# Fitting a nanobody to a glutaredoxin's helical face

A surface rich in leucine offers a binder plenty to pack against but few side chains to hydrogen-bond with. The problem is to cover it without leaving polar groups buried and unpaired. Our target, a glutaredoxin domain-containing protein from the Pentapetalae group of flowering plants, presents such a surface on its helices.

Target sequence: MQTPTPTKVHELVAENTVIVFGQRGCCMCYVMKLLLLGLGVNPAIFGLDDGDVEDVSNELLKISGESSVELPVVFVGGKLFGGLERLMAMHITGELVPILKEAKALWL

Starting nanobody: QVQLVESGGGLVQAGGSLRLSCAASGFTETIASMRWYRQAPGKEREWVAAIFVILGSTYYADSVKGRFTISRDNAKNTVYLQMNSLKPEDTAVYYCNVIAADPGLSTSYYWGQGTQVTVSA

A model of the two together, with the target as the first chain:
Amino acid sequence: MQTPTPTKVHELVAENTVIVFGQRGCCMCYVMKLLLLGLGVNPAIFGLDDGDVEDVSNELLKISGESSVELPVVFVGGKLFGGLERLMAMHITGELVPILKEAKALWL
Amino acid sequence: QVQLVESGGGLVQAGGSLRLSCAASGFTETIASMRWYRQAPGKEREWVAAIFVILGSTYYADSVKGRFTISRDNAKNTVYLQMNSLKPEDTAVYYCNVIAADPGLSTSYYWGQGTQVTVSA
């Protein structure tokens, strides 16, 4: 599998209403997937090989406009939402479902 | 071999109660959510209730809020739908639905065969 190009990363973020980027085999990606599936969202998952992490992270920073990114992260509606801690916190406070509905990612 | 077995359907008078069960077995995947859907004759299948297995959060369609309660027995991988204050409009085939995923990040969707609920006036 080839290292994704900058165009490919932009396409993935733009084409997928909910997408997770994380290192291949990362158990936190699995937990994030389970959380989103529980709410009725089947996220796209893009698993990074170790050699791709720096290049893809740099592209995600460009897309999001953030100063840093720690994998795994989820994008919702083309915008950086955050990592597992943010996802869990927003779910617990009841804020996650409205955000997913606004992005048209949720069919509850 | 994955199996979803619904039970507890039947005929009940308006104002009555029923408890549906869905026993899930044969999973090698982690269950992410367990759900109930229903379909009345001539209508589209509609979502009724869901339980998010990891955190235990529950969600309900507006038409059943306050009357139906979804719950889960973790030890048996069984989900229940307690249906109180039943109305003729609740008449439908009720389907169990399970969403599961494995560590390889594959997603699987499973459906039961359904159980009939009939609420007489």

Residues are numbered sequentially along each chain, not by an antibody scheme. All structures and outcomes here are computed predictions, not measurements.

Initially, the nanobody's CDR1 loop lies against target Y30, L34, L37 and G38. CDR2 covers target L34, L35, G38 and H91, while CDR3 reaches Y30, K33, L37 and N42. Each mutant is built on the best design so far and compared with it. Mutations always refer to the nanobody.

## The loops along the central helix

The first mutant combines S33D and F52Y and is predicted to destabilize the complex. Both original residues pack against target G38, and F52 also covers L34 and L35. The mutant cannot be placed reliably, so its contacts are unknown, though a carboxylate may be costly to bury here.

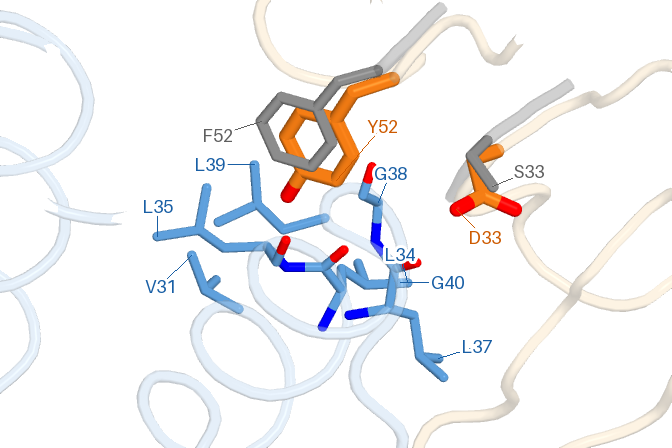
S33D and F52Y near target L34, L35 and G38, with old side chains in gray, new ones in orange and target residues in blue. Only one of the repeated predictions is pictured each time, with dashes for its possible hydrogen bonds; the description keeps to bonds found in a majority of the models.

F52K with L55A is also expected to weaken the complex. Both original side chains touch target L35, and L55 reaches H91. The new binding geometry is uncertain, but adding charge while trimming a hydrophobe plausibly suits this patch poorly.

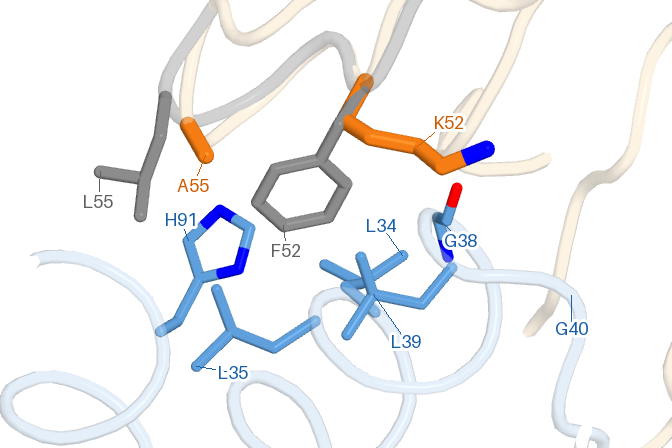
F52K and L55A, overlaid on the earlier pose, near target L35, G38 and H91.

In CDR3, A101P, L105S and Y109L together lower the predicted stability. Originally, A101's backbone hydrogen-bonds to target Y30, L105 packs against Y30, K33 and I45, and Y109 bonds to N42. Proline lacks a backbone NH and serine offers little to pack with, but without a dependable structure we cannot single out a cause.

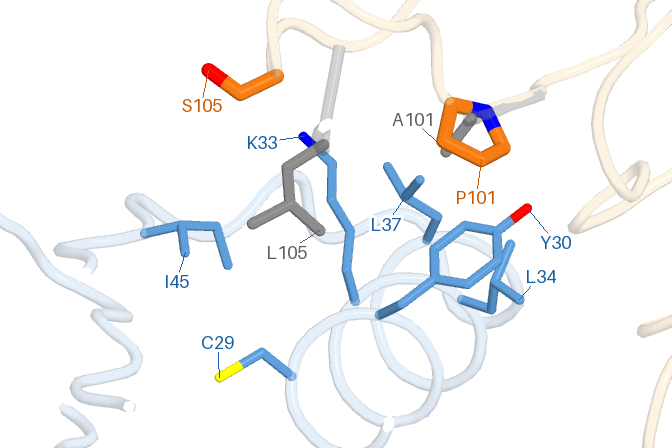
A101P and L105S, overlaid on the earlier pose, near target Y30, K33 and I45.

Combining F52Y, L55G and T107V is predicted to be destabilizing. Glycine removes the side chain that meets target L35 and H91, and valine lacks the hydroxyl T107 can offer to K33 and N42. Either could matter, though how this mutant sits is unclear.

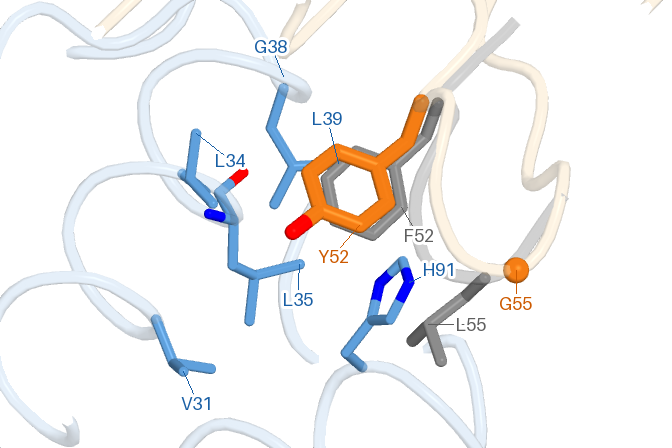
F52Y and L55G near target L34, L35, G38 and H91.

With S33D, F52L and D102G, the modelled complex is again less stable and its arrangement doubtful. Binder D102 only grazes target Y30, so the two changes beside target G38 are natural suspects, although glycine could also loosen CDR3.

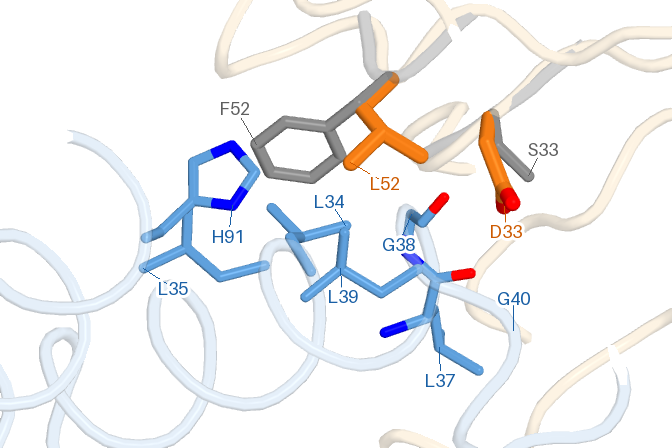
S33D and F52L, overlaid on the earlier pose, near target L34, L35 and G38.

Y109A alone is predicted to destabilize the complex. Alanine cannot reproduce the tyrosine's hydrogen bond to target N42, which may matter in this design, though no trustworthy pose emerges to confirm it.

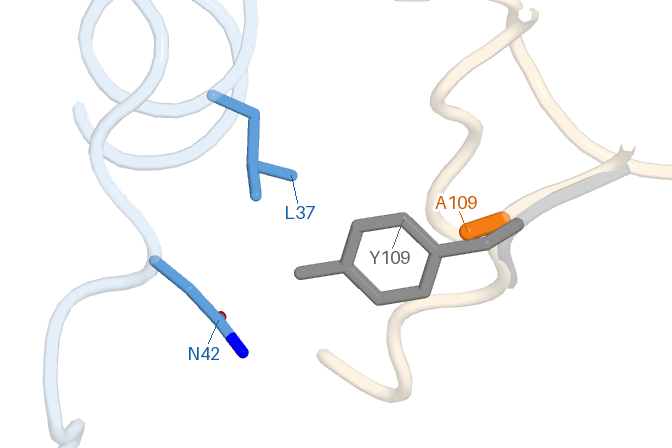
Y109A near target L37 and N42.

The single mutation L55Q also costs predicted stability. Glutamine puts a polar amide where leucine packs against target L35 and H91. Its position is unresolved, but the result suggests that this spot prefers a nonpolar side chain.

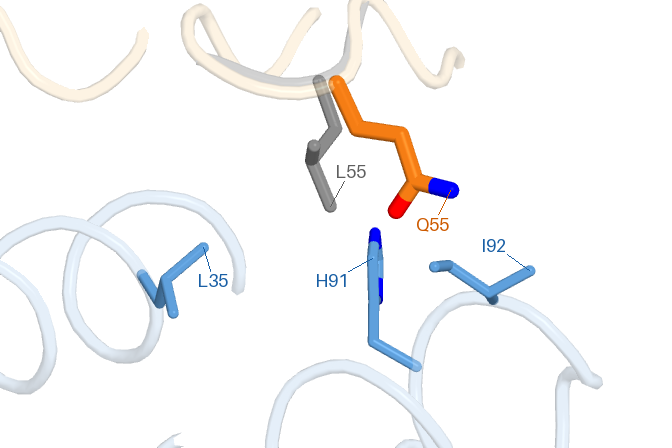
L55Q, overlaid on the earlier pose, near target L35 and H91.

F52N is predicted to stabilize the complex and replaces the starting sequence as the best design so far. Asparagine keeps the contact with target G38 but gives up L34 and L35. Binder S33 also eases away from G38, and S57 loses its hydrogen bond to target H91. These losses do not explain the gain; perhaps the smaller polar side chain fits more comfortably by the helix's end.

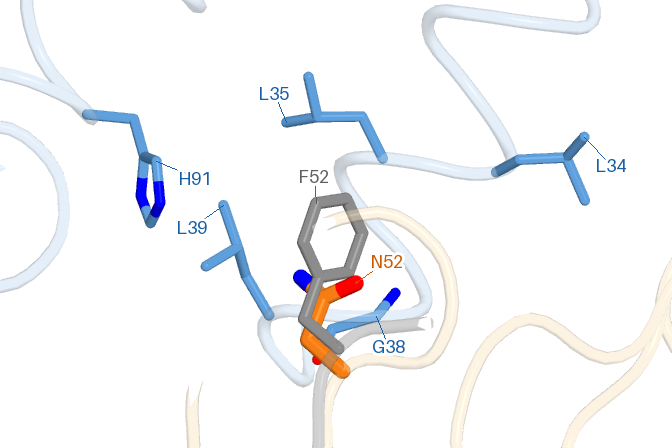
F52N near target L34, L35 and G38.

## The rim and the patch around target G38

On this N52 background, S33T with Y109E is expected to destabilize the complex. Threonine packs against target G38, which the serine now only brushes, but glutamate finds no lasting partner in place of Y109's bond to N42. That loss may outweigh the added packing.

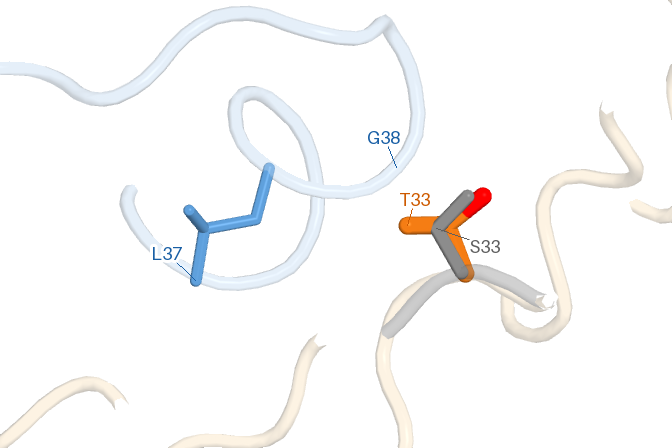
S33T near target L37 and G38.

T30I leaves predicted stability about the same and is not adopted. Threonine hydrogen-bonds to target Y30 and packs against L34, whereas isoleucine packs against both. The exchange appears roughly even.

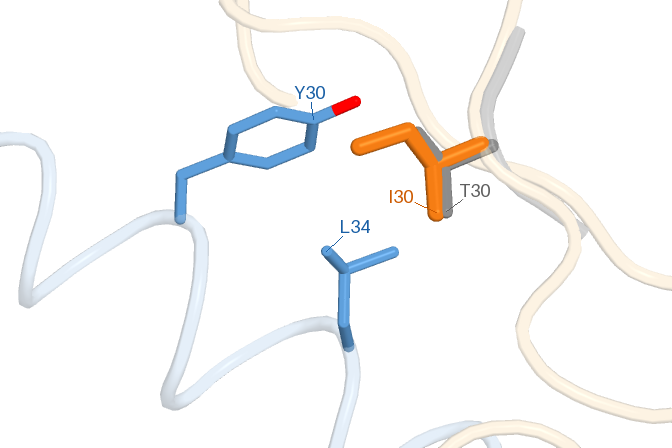
T30I near target Y30 and L34.

The trio S33A, Y59L and T107S is predicted to destabilize the complex. Binder positions 33 and 59 touch the target only lightly before and after. S107 still meets target L37 but lacks the threonine's hydrogen bonds to K33 and N42. Although binder S106 gains a backbone bond to K33, L105 stops packing against Y30 and K33, so a looser CDR3 is a plausible cause.

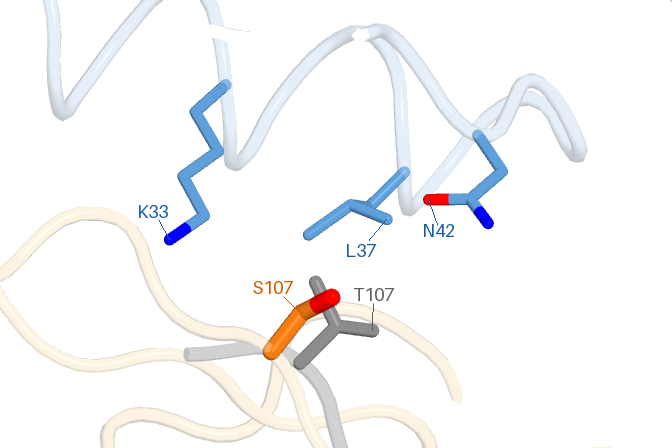
T107S near target K33, L37 and N42.

Y59D makes no appreciable difference to the computed stability, so tyrosine stays. Its glancing contacts with target L39, H91 and V97 disappear. Meanwhile, binder S57 regains its bond to H91 and L55 loses contact with target M88, changes that may offset each other.

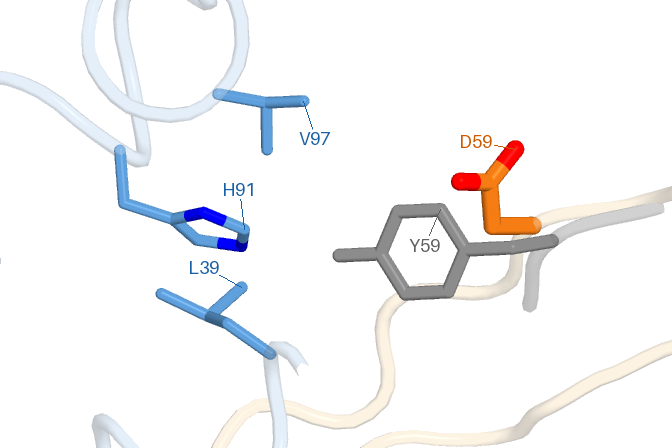
Y59D near target L39, H91 and V97.

S33N is likewise predicted to be about neutral and is set aside. Unlike the lightly touching serine, asparagine hydrogen-bonds to the backbone of target L37 and G38 and packs against G38. Binder T107 gains packing on target N42, but A32 loses it on L34. New hydrogen bonds need not bring a net gain, since polar groups must shed water to form them.

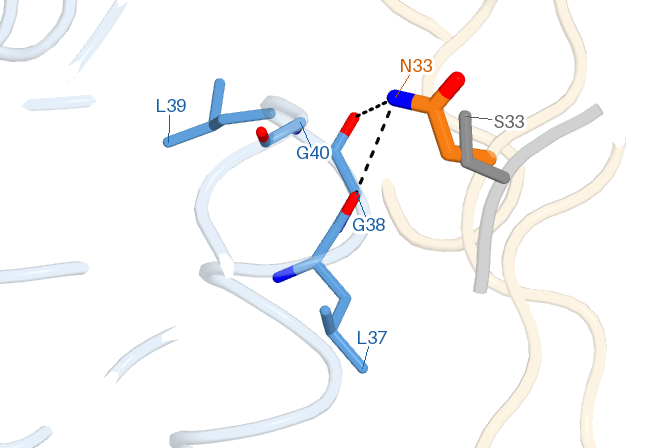
S33N near target L37, G38 and L39.

T30I, N52H and Y109A together are predicted to stabilize the complex, and all three carry forward. I30 again packs against target Y30 and L34, while A109 gives up the bond to N42. Where asparagine packed only against G38, H52 covers L35, G38 and L39 and hydrogen-bonds to L35's backbone.

Histidine offers both a flat ring and polar nitrogens, a good match for leucines beside accessible backbone. It is the likeliest contributor, since the other mutations were neutral or unfavorable alone in earlier designs, but no mutant isolates it.

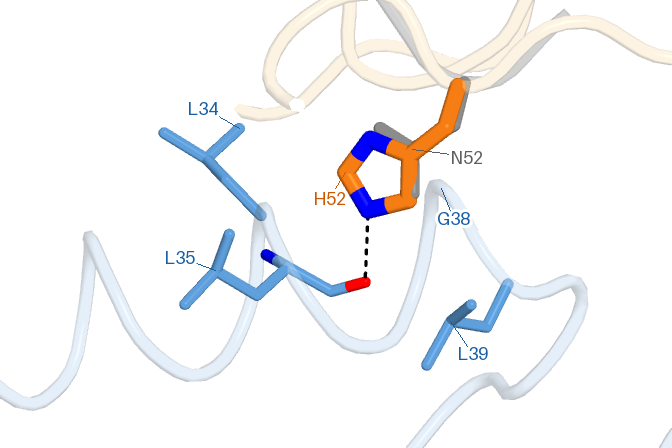
N52H near target L35, G38 and L39.

## CDR3 and the CDR2 flank

Adding D102L and S106N is predicted to destabilize the complex severely. Old and new side chains alike only skim the target, position 102 at Y30 and position 106 at K33. Binder T107 loses its bond to target N42, but that hardly accounts for so large a drop. An effect on the loop's shape is possible.

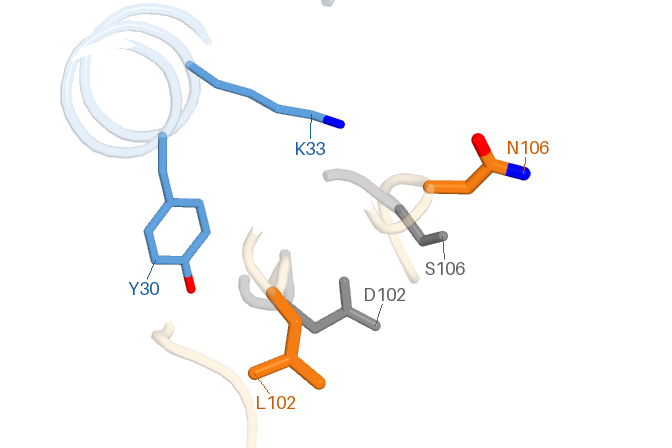
D102L and S106N near target Y30 and K33.

S33L, L55F and S106N also bring a steep fall in predicted stability, with no reliable placement of the binder. Before the change, S33 sits against target G38, L55 fits against L35, M88 and H91, and S106 grazes K33. The bulkier replacements may crowd the interface, but their effects cannot be separated.

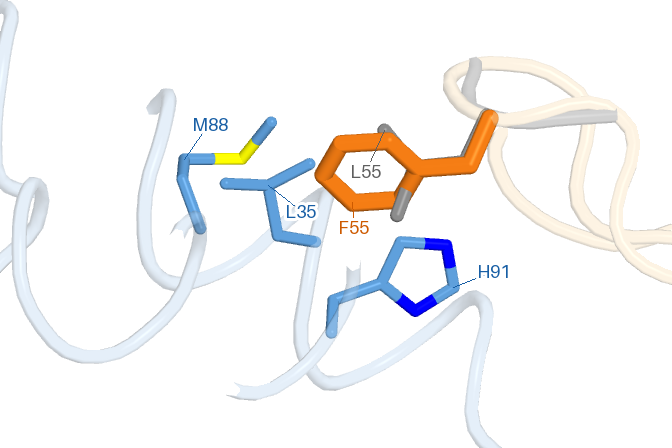
L55F, overlaid on the earlier pose, near target L35, M88 and H91.

Pairing V53A with Y59L is predicted to stabilize the complex, giving a new best design so far. Position 53 makes no sustained target contact either way. L59 still touches target L39 and V97 lightly, and trades faint contacts with G38 and H91 for others with K101, L106 and L108.

Binder R35 gains a hydrogen bond to the backbone of target W107, so closer engagement of the target's tail may be the benefit. It comes even though T107 loses its bond to target N42 and binder K65 approaches the like-charged target K101. Neither mutation can take sole credit.

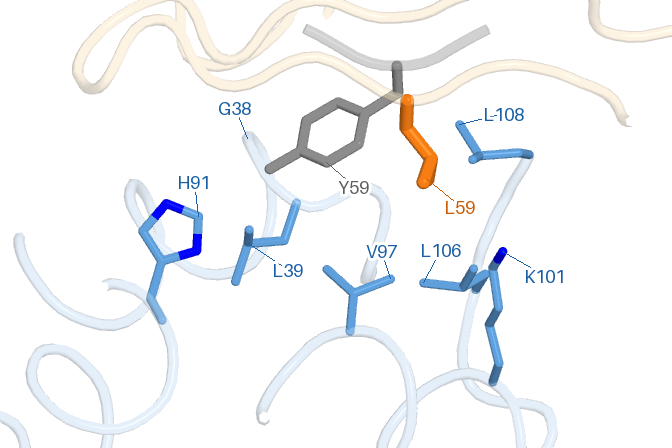
Y59L near target L39, V97, K101, L106 and L108.

H52M with L55S is expected to destabilize the complex sharply. Methionine cannot reproduce histidine's hydrogen bond to the backbone of target L35, and serine is a poor substitute for leucine against L35, M88 and H91. Both explanations are tentative because the mutant's pose is uncertain.

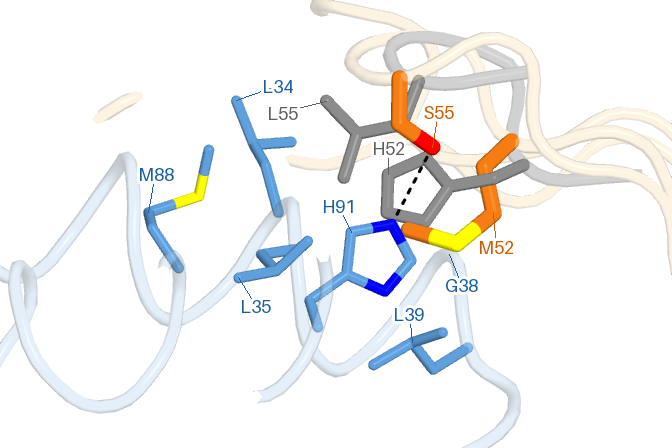
H52M and L55S near target L35, G38, M88 and H91.

## What this target wants

The best design overall carries T30I, F52H, V53A, Y59L and Y109A. It is predicted to form a far more stable complex than the starting nanobody, with a confidently modelled interface.

Final nanobody: QVQLVESGGGLVQAGGSLRLSCAASGFTEIIASMRWYRQAPGKEREWVAAIHAILGSTLYADSVKGRFTISRDNAKNTVYLQMNSLKPEDTAVYYCNVIAADPGLSTSAYWGQGTQVTVSA

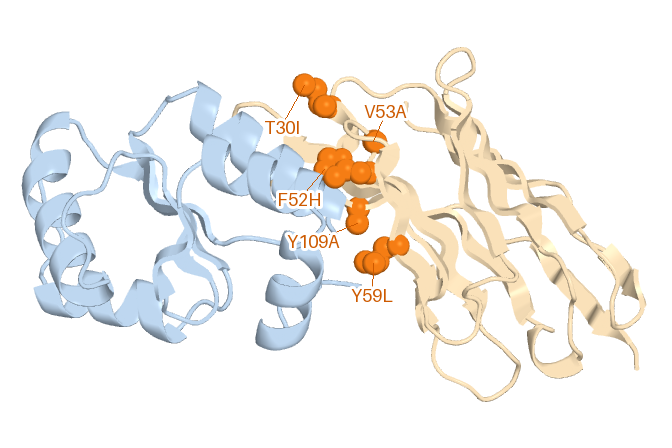
The final complex, with the target in pale blue, the nanobody in pale orange and side chains that differ from the start as orange spheres.

The predictions favor nonpolar coverage of the target's leucines, with polar groups where they find partners. At binder position 52, asparagine beats phenylalanine, and the best design uses histidine to pack around target G38 while bonding to L35's backbone. Position 55 favors leucine against target L35, M88 and H91. Beside G38, serine or asparagine serves at binder position 33.

In CDR3, the favored design keeps A101's backbone bond to target Y30, L105 against Y30, K33 and I45, and T107's hydroxyl near K33. Binder R35, Y37, W47 and I99 engage the target's W107 and L108 tail. Position 30 accepts threonine or isoleucine, and bonds to target N42 appear dispensable in the final setting.

The predictions argue against a polar replacement for binder L55. They also suggest caution with charge at positions 33 and 52, extra bulk at 33 and 55, and changes at 102 and 106, although those warnings all come from combined mutations.